The target was a NUDIX domain-containing protein from Actinomycetes. The site combined a partly hydrophobic patch of strands with the polar and charged loops and helices around it.

Target sequence: MATPEYVLRLREKIGHDLLLLPGVCAVIVRENAGEREVLLVRRADNGQWTPVTGIADPGEDADTAAVRETLEETGVRIEVDRVTWIETLEPQTYANGDRCQFFDTCLLAHPVGGEARVGDEESTEVRWFPVSALPPMKARFERKVAHALSGDPRVLIGADGR

Starting nanobody (VHH): EVQLVESGGGLVQPGGSLRLSCAASRFDLSNYDLYWVRQAPGKGLEWVSEIEGSDGTIKYPDSVKGRFTISRDNAKNTLYLQMNSLRPEDTAVYYCAADPSDDHGAPLGGGAYRGQGTLVTVSS

Here is the predicted structure of the unmutated complex.
């Protein structure tokens, strides 16, 4: 996914100052032949697998952003079941001096149509993985996926999952 | 600005070992994910190891697990990849990379940094 246009316009006005941005993460789960599977995308820039992620546009709720990002990235239509985890991630200083921090919302969702395929140039592969054979991912994604699959109905808050 | 320079590539026999180095300058490693990626001839980038900046967690894909070891030496500001039991399919240009831990798939701040690469050829 490309940098949202509103973020680019904000940078023109505020330079490198910290931006708090609304991030989303979608854990998309289906049943196939009696086994649950998770939809993951493979990043073009480094070859790593992740859930669908994105940045909400102005006026978007987290579920709307997750649906839009999933359709754009994968061609899959989803319905969001619930929020599973909310945290504010640590601020990052990027190499050009820009600073960002994400207020991140993780959502559990299920597919309702479309066929998984590469939908844009940011990913090289889109696949359903059985939950018994998930590929390695960044630790924060592994925690989000595990909690979403656990059946625990709590919405966790913060990095420590309280 | 930030500069990553890989070294240590070369020609090696199947079953052999190589140690790649990546020297970083003007780079605070504490908040970046550090990793090695490779590109075999005619193929896309493949991720082969990572140290997560947030907690130091180390990960490998199945294709290299048990054979490759990523490490860093903070005093030398250097990232390493020890590659053992090399196979012809490990032939690739290897790049070290630093990526902000959280970018939600957008190239915020210009995206990830990657060096120019070092060629590893595994051939009998």
């Amino acid at each position: 996914m490309a940098t949202p246009e509103y973020v680019l316009r904000l940078r023109e006005k505020i330079g490198h100052d910290l931006l708090l941005l609304p991030g989303v993460c979608a854990v998309i789960v289906r049943e196939n032949a009696g086994e649950r599977e998770v939809l993951l995308v493979r990043r073009a820039d480094n070859g790593q697998w992740t859930p669908v992620t994105g940045i909400a546009d102005p006026g978007e709720d987290a579920d709307t952003a997750a649906v839009r990002e999933t359709l754009e990235e994968t061609g899959v239509r989803i319905e969001v079941d619930r929020v599973t985890w909310i945290e504010t991630l640590e601020p990052q200083t990027y190499a050009n001096g820009d600073r960002c921090q994400f207020f991140d919302t993780c959502l559990l969702a299920h597919p309702v149509g479309g066929e998984a395929r590469v939908g844009d140039e940011e990913s090289t592969e889109v696949r359903w993985f059985p939950v018994s054979a998930l590929p390695p991912m960044k630790a924060r994604f592994e925690r989000k996926v595990a909690h979403a699959l656990s059946g625990d109905p709590r919405v966790l808050i913060g990095a420590d999952g309280r | 600005e930030v500069q990553l320079v890989e070294s240590g590539g070369g020609l090696v026999q199947p079953g052999g070992s190589l140690r790649l180095s990546c020297a970083a300058s003007r780079f605070d490693l504490s908040n970046y994910d550090l990793y090695w990626v490779r590109q075999a001839p005619g193929k896309g980038l493949e991720w082969v190891s990572e140290i997560e900046g947030s907690d130091g967690t180390i990960k490998y894909p199945d294709s290299v697990k048990g054979r490759f070891t990523i490490s860093r030496d903070n005093a030398k500001n250097t990232l390493y990849l020890q590659m053992n039991s090399l196979r012809p399919e490990d032939t690739a240009v290897y790049y070290c990379a630093a990526d902000p831990s959280d970018d939600h798939g957008a190239p915020l701040g210009g995206g990830a940094y990657r060096g120019q690469g070092t060629l590893v050829t595994v051939s009998s």

All structures and outcomes here were predicted computationally, and none was tested at the bench. Numbering runs sequentially along each chain, without an antibody scheme.

Initially, the binder's CDR3 covered the strands while its framework lay against the target's Asp45–Gln48 stretch. The binder's Asp33 and Glu50 formed salt bridges with target Lys138.

## Step 1: D102Y + H104Y

With D102Y + H104Y in CDR3, the modelled interface improved, and this design became the current lead. Binder Tyr102 traded aspartate's salt bridge to target Arg140 for packing against that residue, Glu90 and Phe102. Tyr104 kept histidine's hydrogen bond to target Asp104 and additionally reached Val24 and Leu89. The larger rings probably filled this patch better, though their contributions could not be separated.

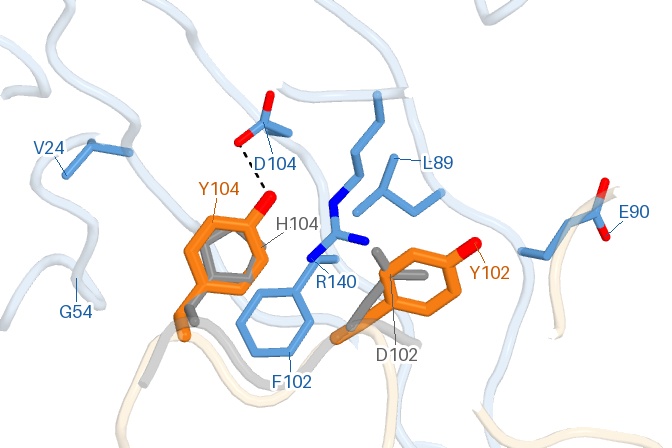
H104Y and D102Y, old side chains gray and new ones orange, with target residues including Leu89, Phe102 and Asp104 in blue. The close-ups each come from a single predicted structure, whose polar contacts are dashed; the description keeps to bonds found in a majority of the models.

## Step 2: D55Y + Y102R

Predicted binding was weaker after D55Y + Y102R. In CDR2, Tyr55 gained packing and a hydrogen bond with target Arg143. Binder Arg102, however, left the tyrosine's patch for salt bridges with target Asp45 and Glu122, ending up near the positive Arg43. Lost packing and charge repulsion may have outweighed the gains.

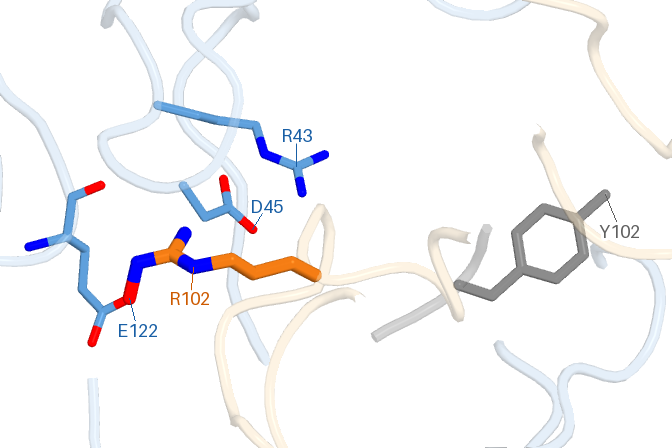
Y102R near target Arg43, Asp45 and Glu122, with the old binder superimposed on the new pose.

## Step 3: Y35N + G110Y

Y35N + G110Y made predicted binding stronger, and both edits were kept. In CDR3, where glycine had made no stable contact, Tyr110 rested against target Tyr94 and Asp98 and hydrogen-bonded to the latter. In CDR1, Asn35 retained only tyrosine's hydrogen bond to target Gln48. The new ring plausibly made up for those losses, or the smaller asparagine eased crowding.

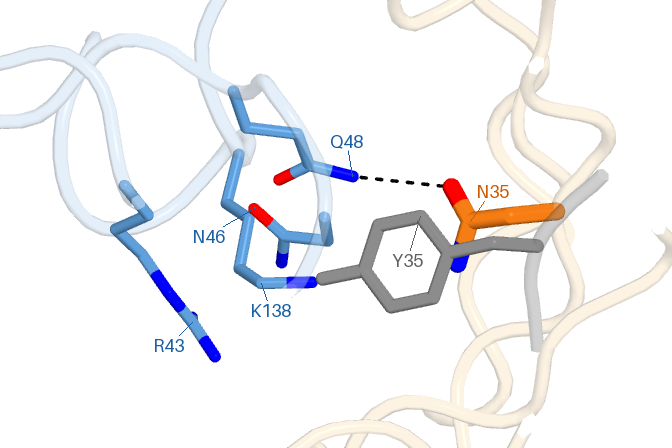
Y35N beside target Arg43, Asn46, Gln48 and Lys138.

## Step 4: K59R + D99S

The modelled interface deteriorated with K59R + D99S. Arg59 in CDR2 largely repeated lysine's contacts with target Met137 and Glu142. Ser99 in CDR3 lost aspartate's salt bridges to target Arg43 and Lys138 and its hydrogen bond to Asn46, making the missing charge the likelier cause.

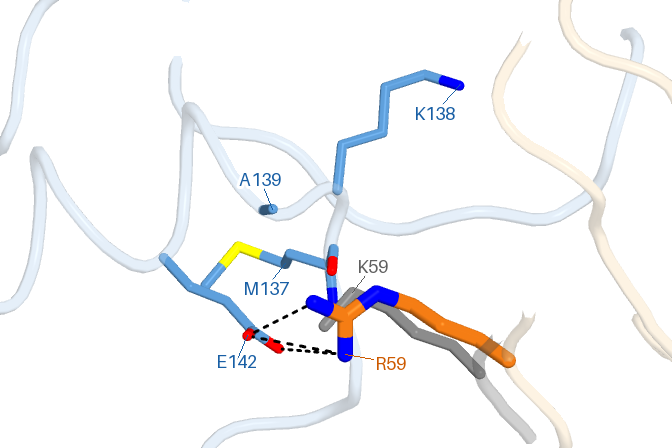
K59R with target Met137, Lys138, Ala139 and Glu142.

## Step 5: G53R + S54D

The CDR2 pair G53R + S54D gave stronger predicted binding and joined the current lead. Neither original residue had held a stable contact, and afterwards Arg53 only grazed target Glu90, Pro91 and Gln92, while Asp54 remained unengaged. Elsewhere, binder Asn35 switched its hydrogen bond from target Gln48 to Asn46, and Tyr102 regained contact with target Leu89. These small rearrangements did not clearly explain the gain.

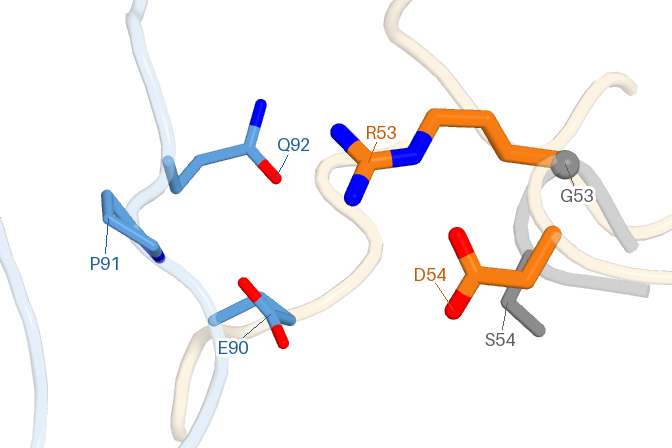
G53R and S54D with target Glu90, Pro91 and Gln92.

## Step 6: E52L + A112R

After E52L + A112R, predicted binding was much weaker. The binder could no longer be placed reliably, leaving only the old contacts as clues. Glu52 in CDR2 had lain against target Lys138 and hydrogen-bonded to the Ala139 backbone, a bond leucine's side chain cannot make. Ala112 in CDR3 had sat against target Asp45, where arginine may have been too bulky.

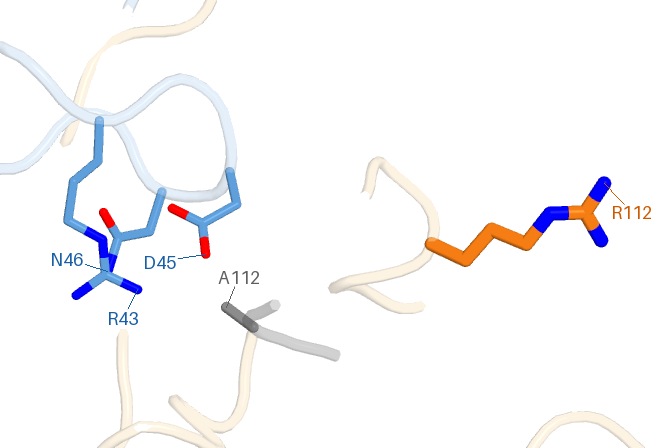
A112R near target Arg43, Asp45 and Asn46, with the variant superimposed on the earlier design's pose.

## Step 7: D33W + D99F

D33W + D99F caused the modelled interface to deteriorate sharply. Both binder aspartates had paired with target Lys138, and Asp99 also with Arg43. The binder adopted a different pose, with both new rings around target Asp45. Aromatic bulk was apparently a poor substitute for complementary charge.

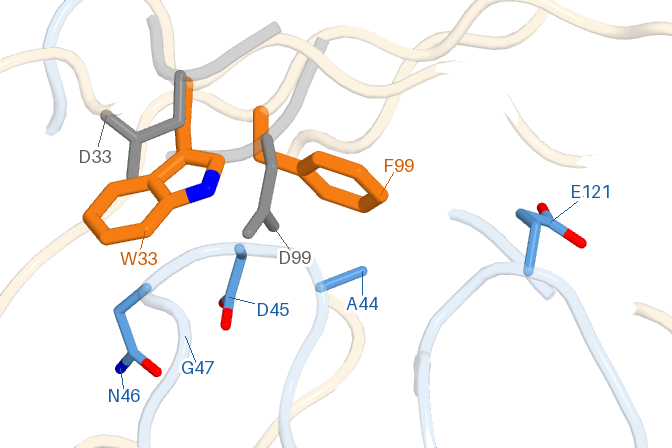
D99F and D33W near target Ala44, Asp45, Asn46 and Gly47, with the old binder superimposed on the new pose.

## Step 8: N35S + E50Q

N35S + E50Q left predicted binding far weaker. Binder Ser35 lost the hydrogen bond to target Asn46, while Gln50 in CDR2 kept neither glutamate's salt bridge to Lys138 nor its hydrogen bond to Gln48. Framework residues Val37 and Trp47 also lost packing. Even these conservative changes seemed enough to loosen the polar network.

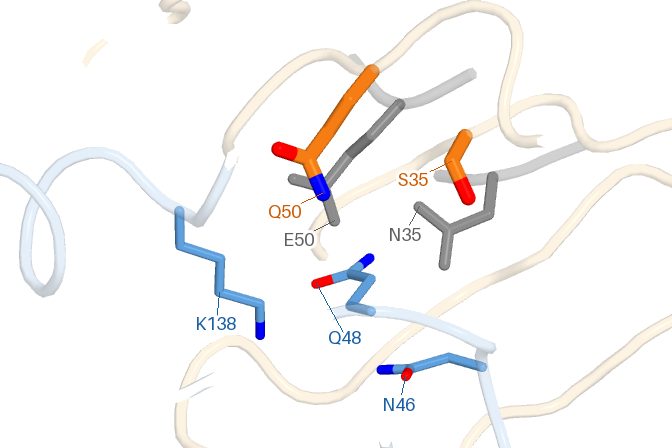
E50Q and N35S beside target Asn46, Gln48 and Lys138.

## Step 9: N35Y + Y102D

Restoring two starting residues with N35Y + Y102D made predicted binding weaker. Binder Tyr35 still hydrogen-bonded to target Asn46, but Asp102 exchanged packing against Leu89, Glu90 and Arg140 for contacts including a hydrogen bond to target Tyr94. Binder Glu50 also lost its salt bridge to Lys138. Either loss could have mattered.

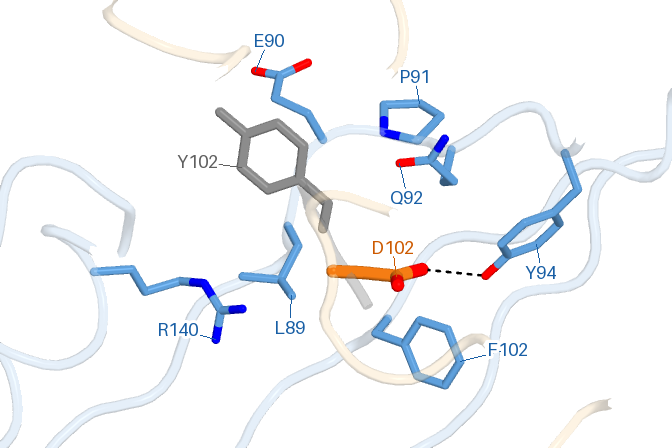
Y102D among target residues including Leu89, Glu90, Tyr94, Phe102 and Arg140.

## Step 10: D99F + P107G

With D99F + P107G in CDR3, the modelled interface deteriorated. Phe99 lay against target Asp45 and Asn46 but could not replace the salt bridges to Arg43 and Lys138. Gly107 gave up proline's contact with target Ile55 and may also have made the loop floppier.

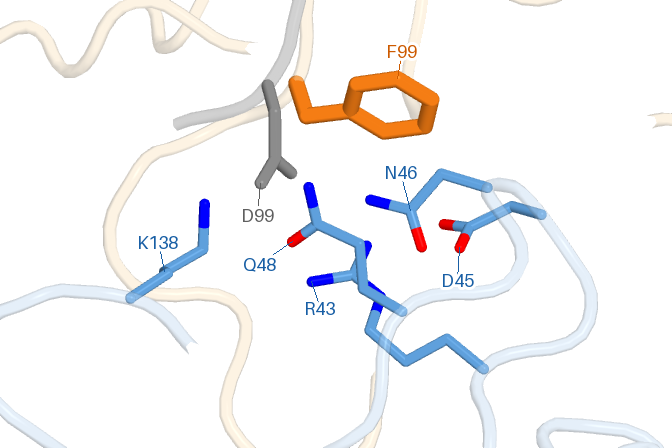
D99F with target Arg43, Asp45, Asn46, Gln48 and Lys138.

## Step 11: P100F + Y113V

Another CDR3 pair, P100F + Y113V, resulted in weaker predicted binding. Phe100 touched the same target residues as proline had, Gln92 and Tyr94. Val113 only brushed target Ala95, where tyrosine had both packed and hydrogen-bonded to the backbone. That lost reach was a plausible cause.

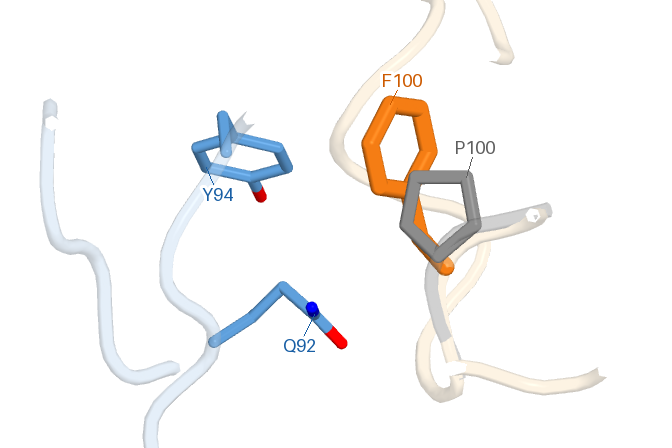
P100F beside target Gln92 and Tyr94.

## Step 12: N35R + Y110R

Following N35R + Y110R, the modelled interface deteriorated badly. Binder Arg35 lost the hydrogen bond to target Asn46, and Arg110 kept none of tyrosine's contacts with Tyr94 and Asp98. The pose shifted and some framework packing disappeared, suggesting that one or both long, positive side chains fitted poorly.

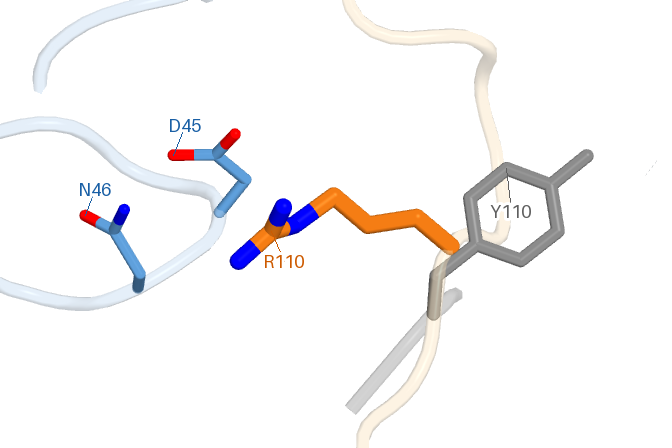
Y110R with target Asp45 and Asn46, the old binder superimposed on the new pose.

## Step 13: E50Y + A112N

E50Y + A112N produced much weaker predicted binding. Binder Tyr50 lay against target Gln48 and Lys138 and found backbone hydrogen bonds, but glutamate's salt bridge was gone. Asn112 hydrogen-bonded to target Asp45 without alanine's packing, and binder Asp99 lost its bridge to Arg43. The new contacts apparently could not make up for the charge pairs.

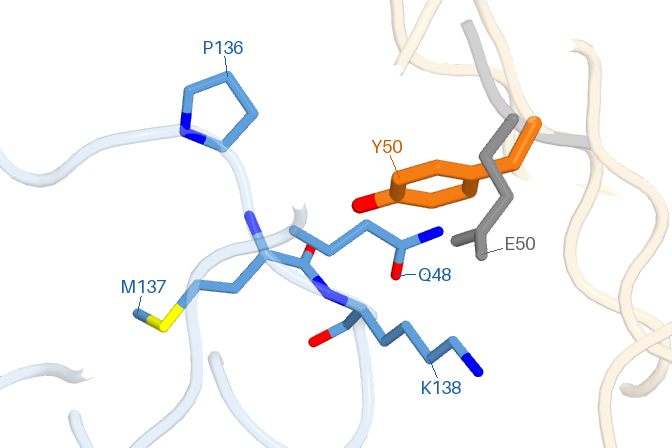
E50Y with target Gln48, Pro136, Met137 and Lys138.

## Step 14: N35K + R53Q

With N35K + R53Q, predicted binding was far weaker. No reliable pose emerged, so new contacts could not be assessed. Binder Arg53 had hardly touched the target, whereas Asn35 had hydrogen-bonded to Asn46. A lysine placed near target Lys138 was therefore the likelier problem, though this remained an inference.

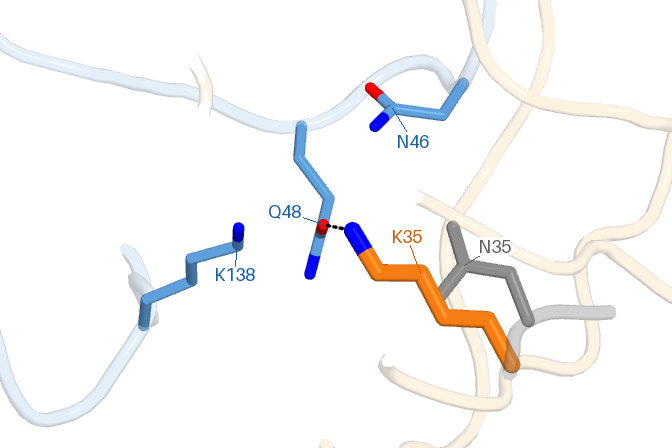
N35K with target Asn46, Gln48 and Lys138.

## Step 15: E52V + Y113K

E52V + Y113K made the modelled interface deteriorate severely. Neither new binder residue held a stable contact, whereas Glu52 had engaged target Lys138 and Ala139, and Tyr113 had held Ala95. Losing hydrogen bonds to the target backbone in two separate places probably contributed.

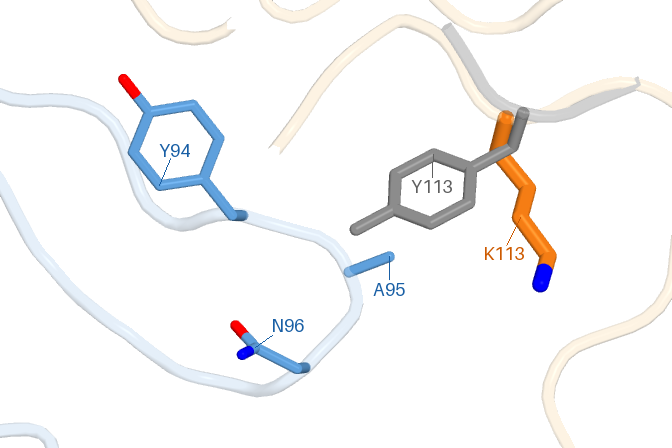
Y113K near target Tyr94, Ala95 and Asn96.

## The resulting design and what the target favors

The best design overall came from step 5. It carried Y35N + G53R + S54D + D102Y + H104Y + G110Y, and its confidently modelled interface was much improved over the start.

Final sequence: EVQLVESGGGLVQPGGSLRLSCAASRFDLSNYDLNWVRQAPGKGLEWVSEIERDDGTIKYPDSVKGRFTISRDNAKNTLYLQMNSLRPEDTAVYYCAADPSYDYGAPLGYGAYRGQGTLVTVSS

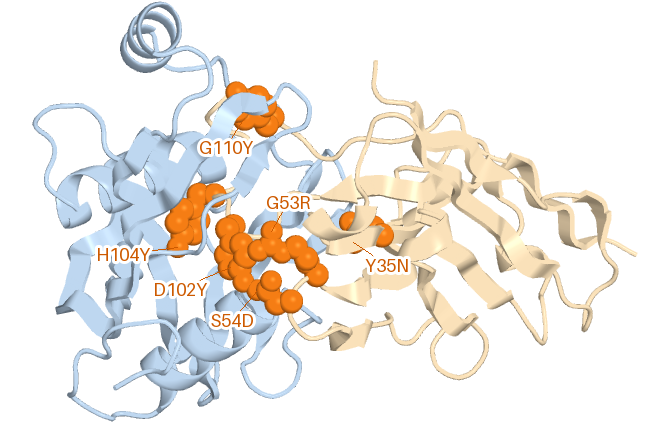
The whole final complex, with the target pale blue, the binder pale orange and side chains that differ from the start as orange spheres.

Because edits always came in pairs, preferences at single positions are inferred. The predictions favored an aromatic CDR3, with Tyr102 and Tyr104 around target Leu89, Tyr110 against Tyr94 and Asp98, and Tyr113 on Ala95. They also favored acidic binder residues at 33, 50, 52 and 99 around target Lys138, with Asp99 pairing with Arg43 as well.

Beside target Asp45 and Asn46, the preferred binder residues were compact and neutral: a hydrogen-bonding Asn35 and a small Ala112, supported by framework packing. The binder's Arg53 and Asp54 came with a predicted gain but had no clear interface role.

The predictions argued against replacing the acidic cluster with neutral or hydrophobic residues, putting a positive charge at binder position 35, or exchanging the CDR3 tyrosines for charged or smaller side chains.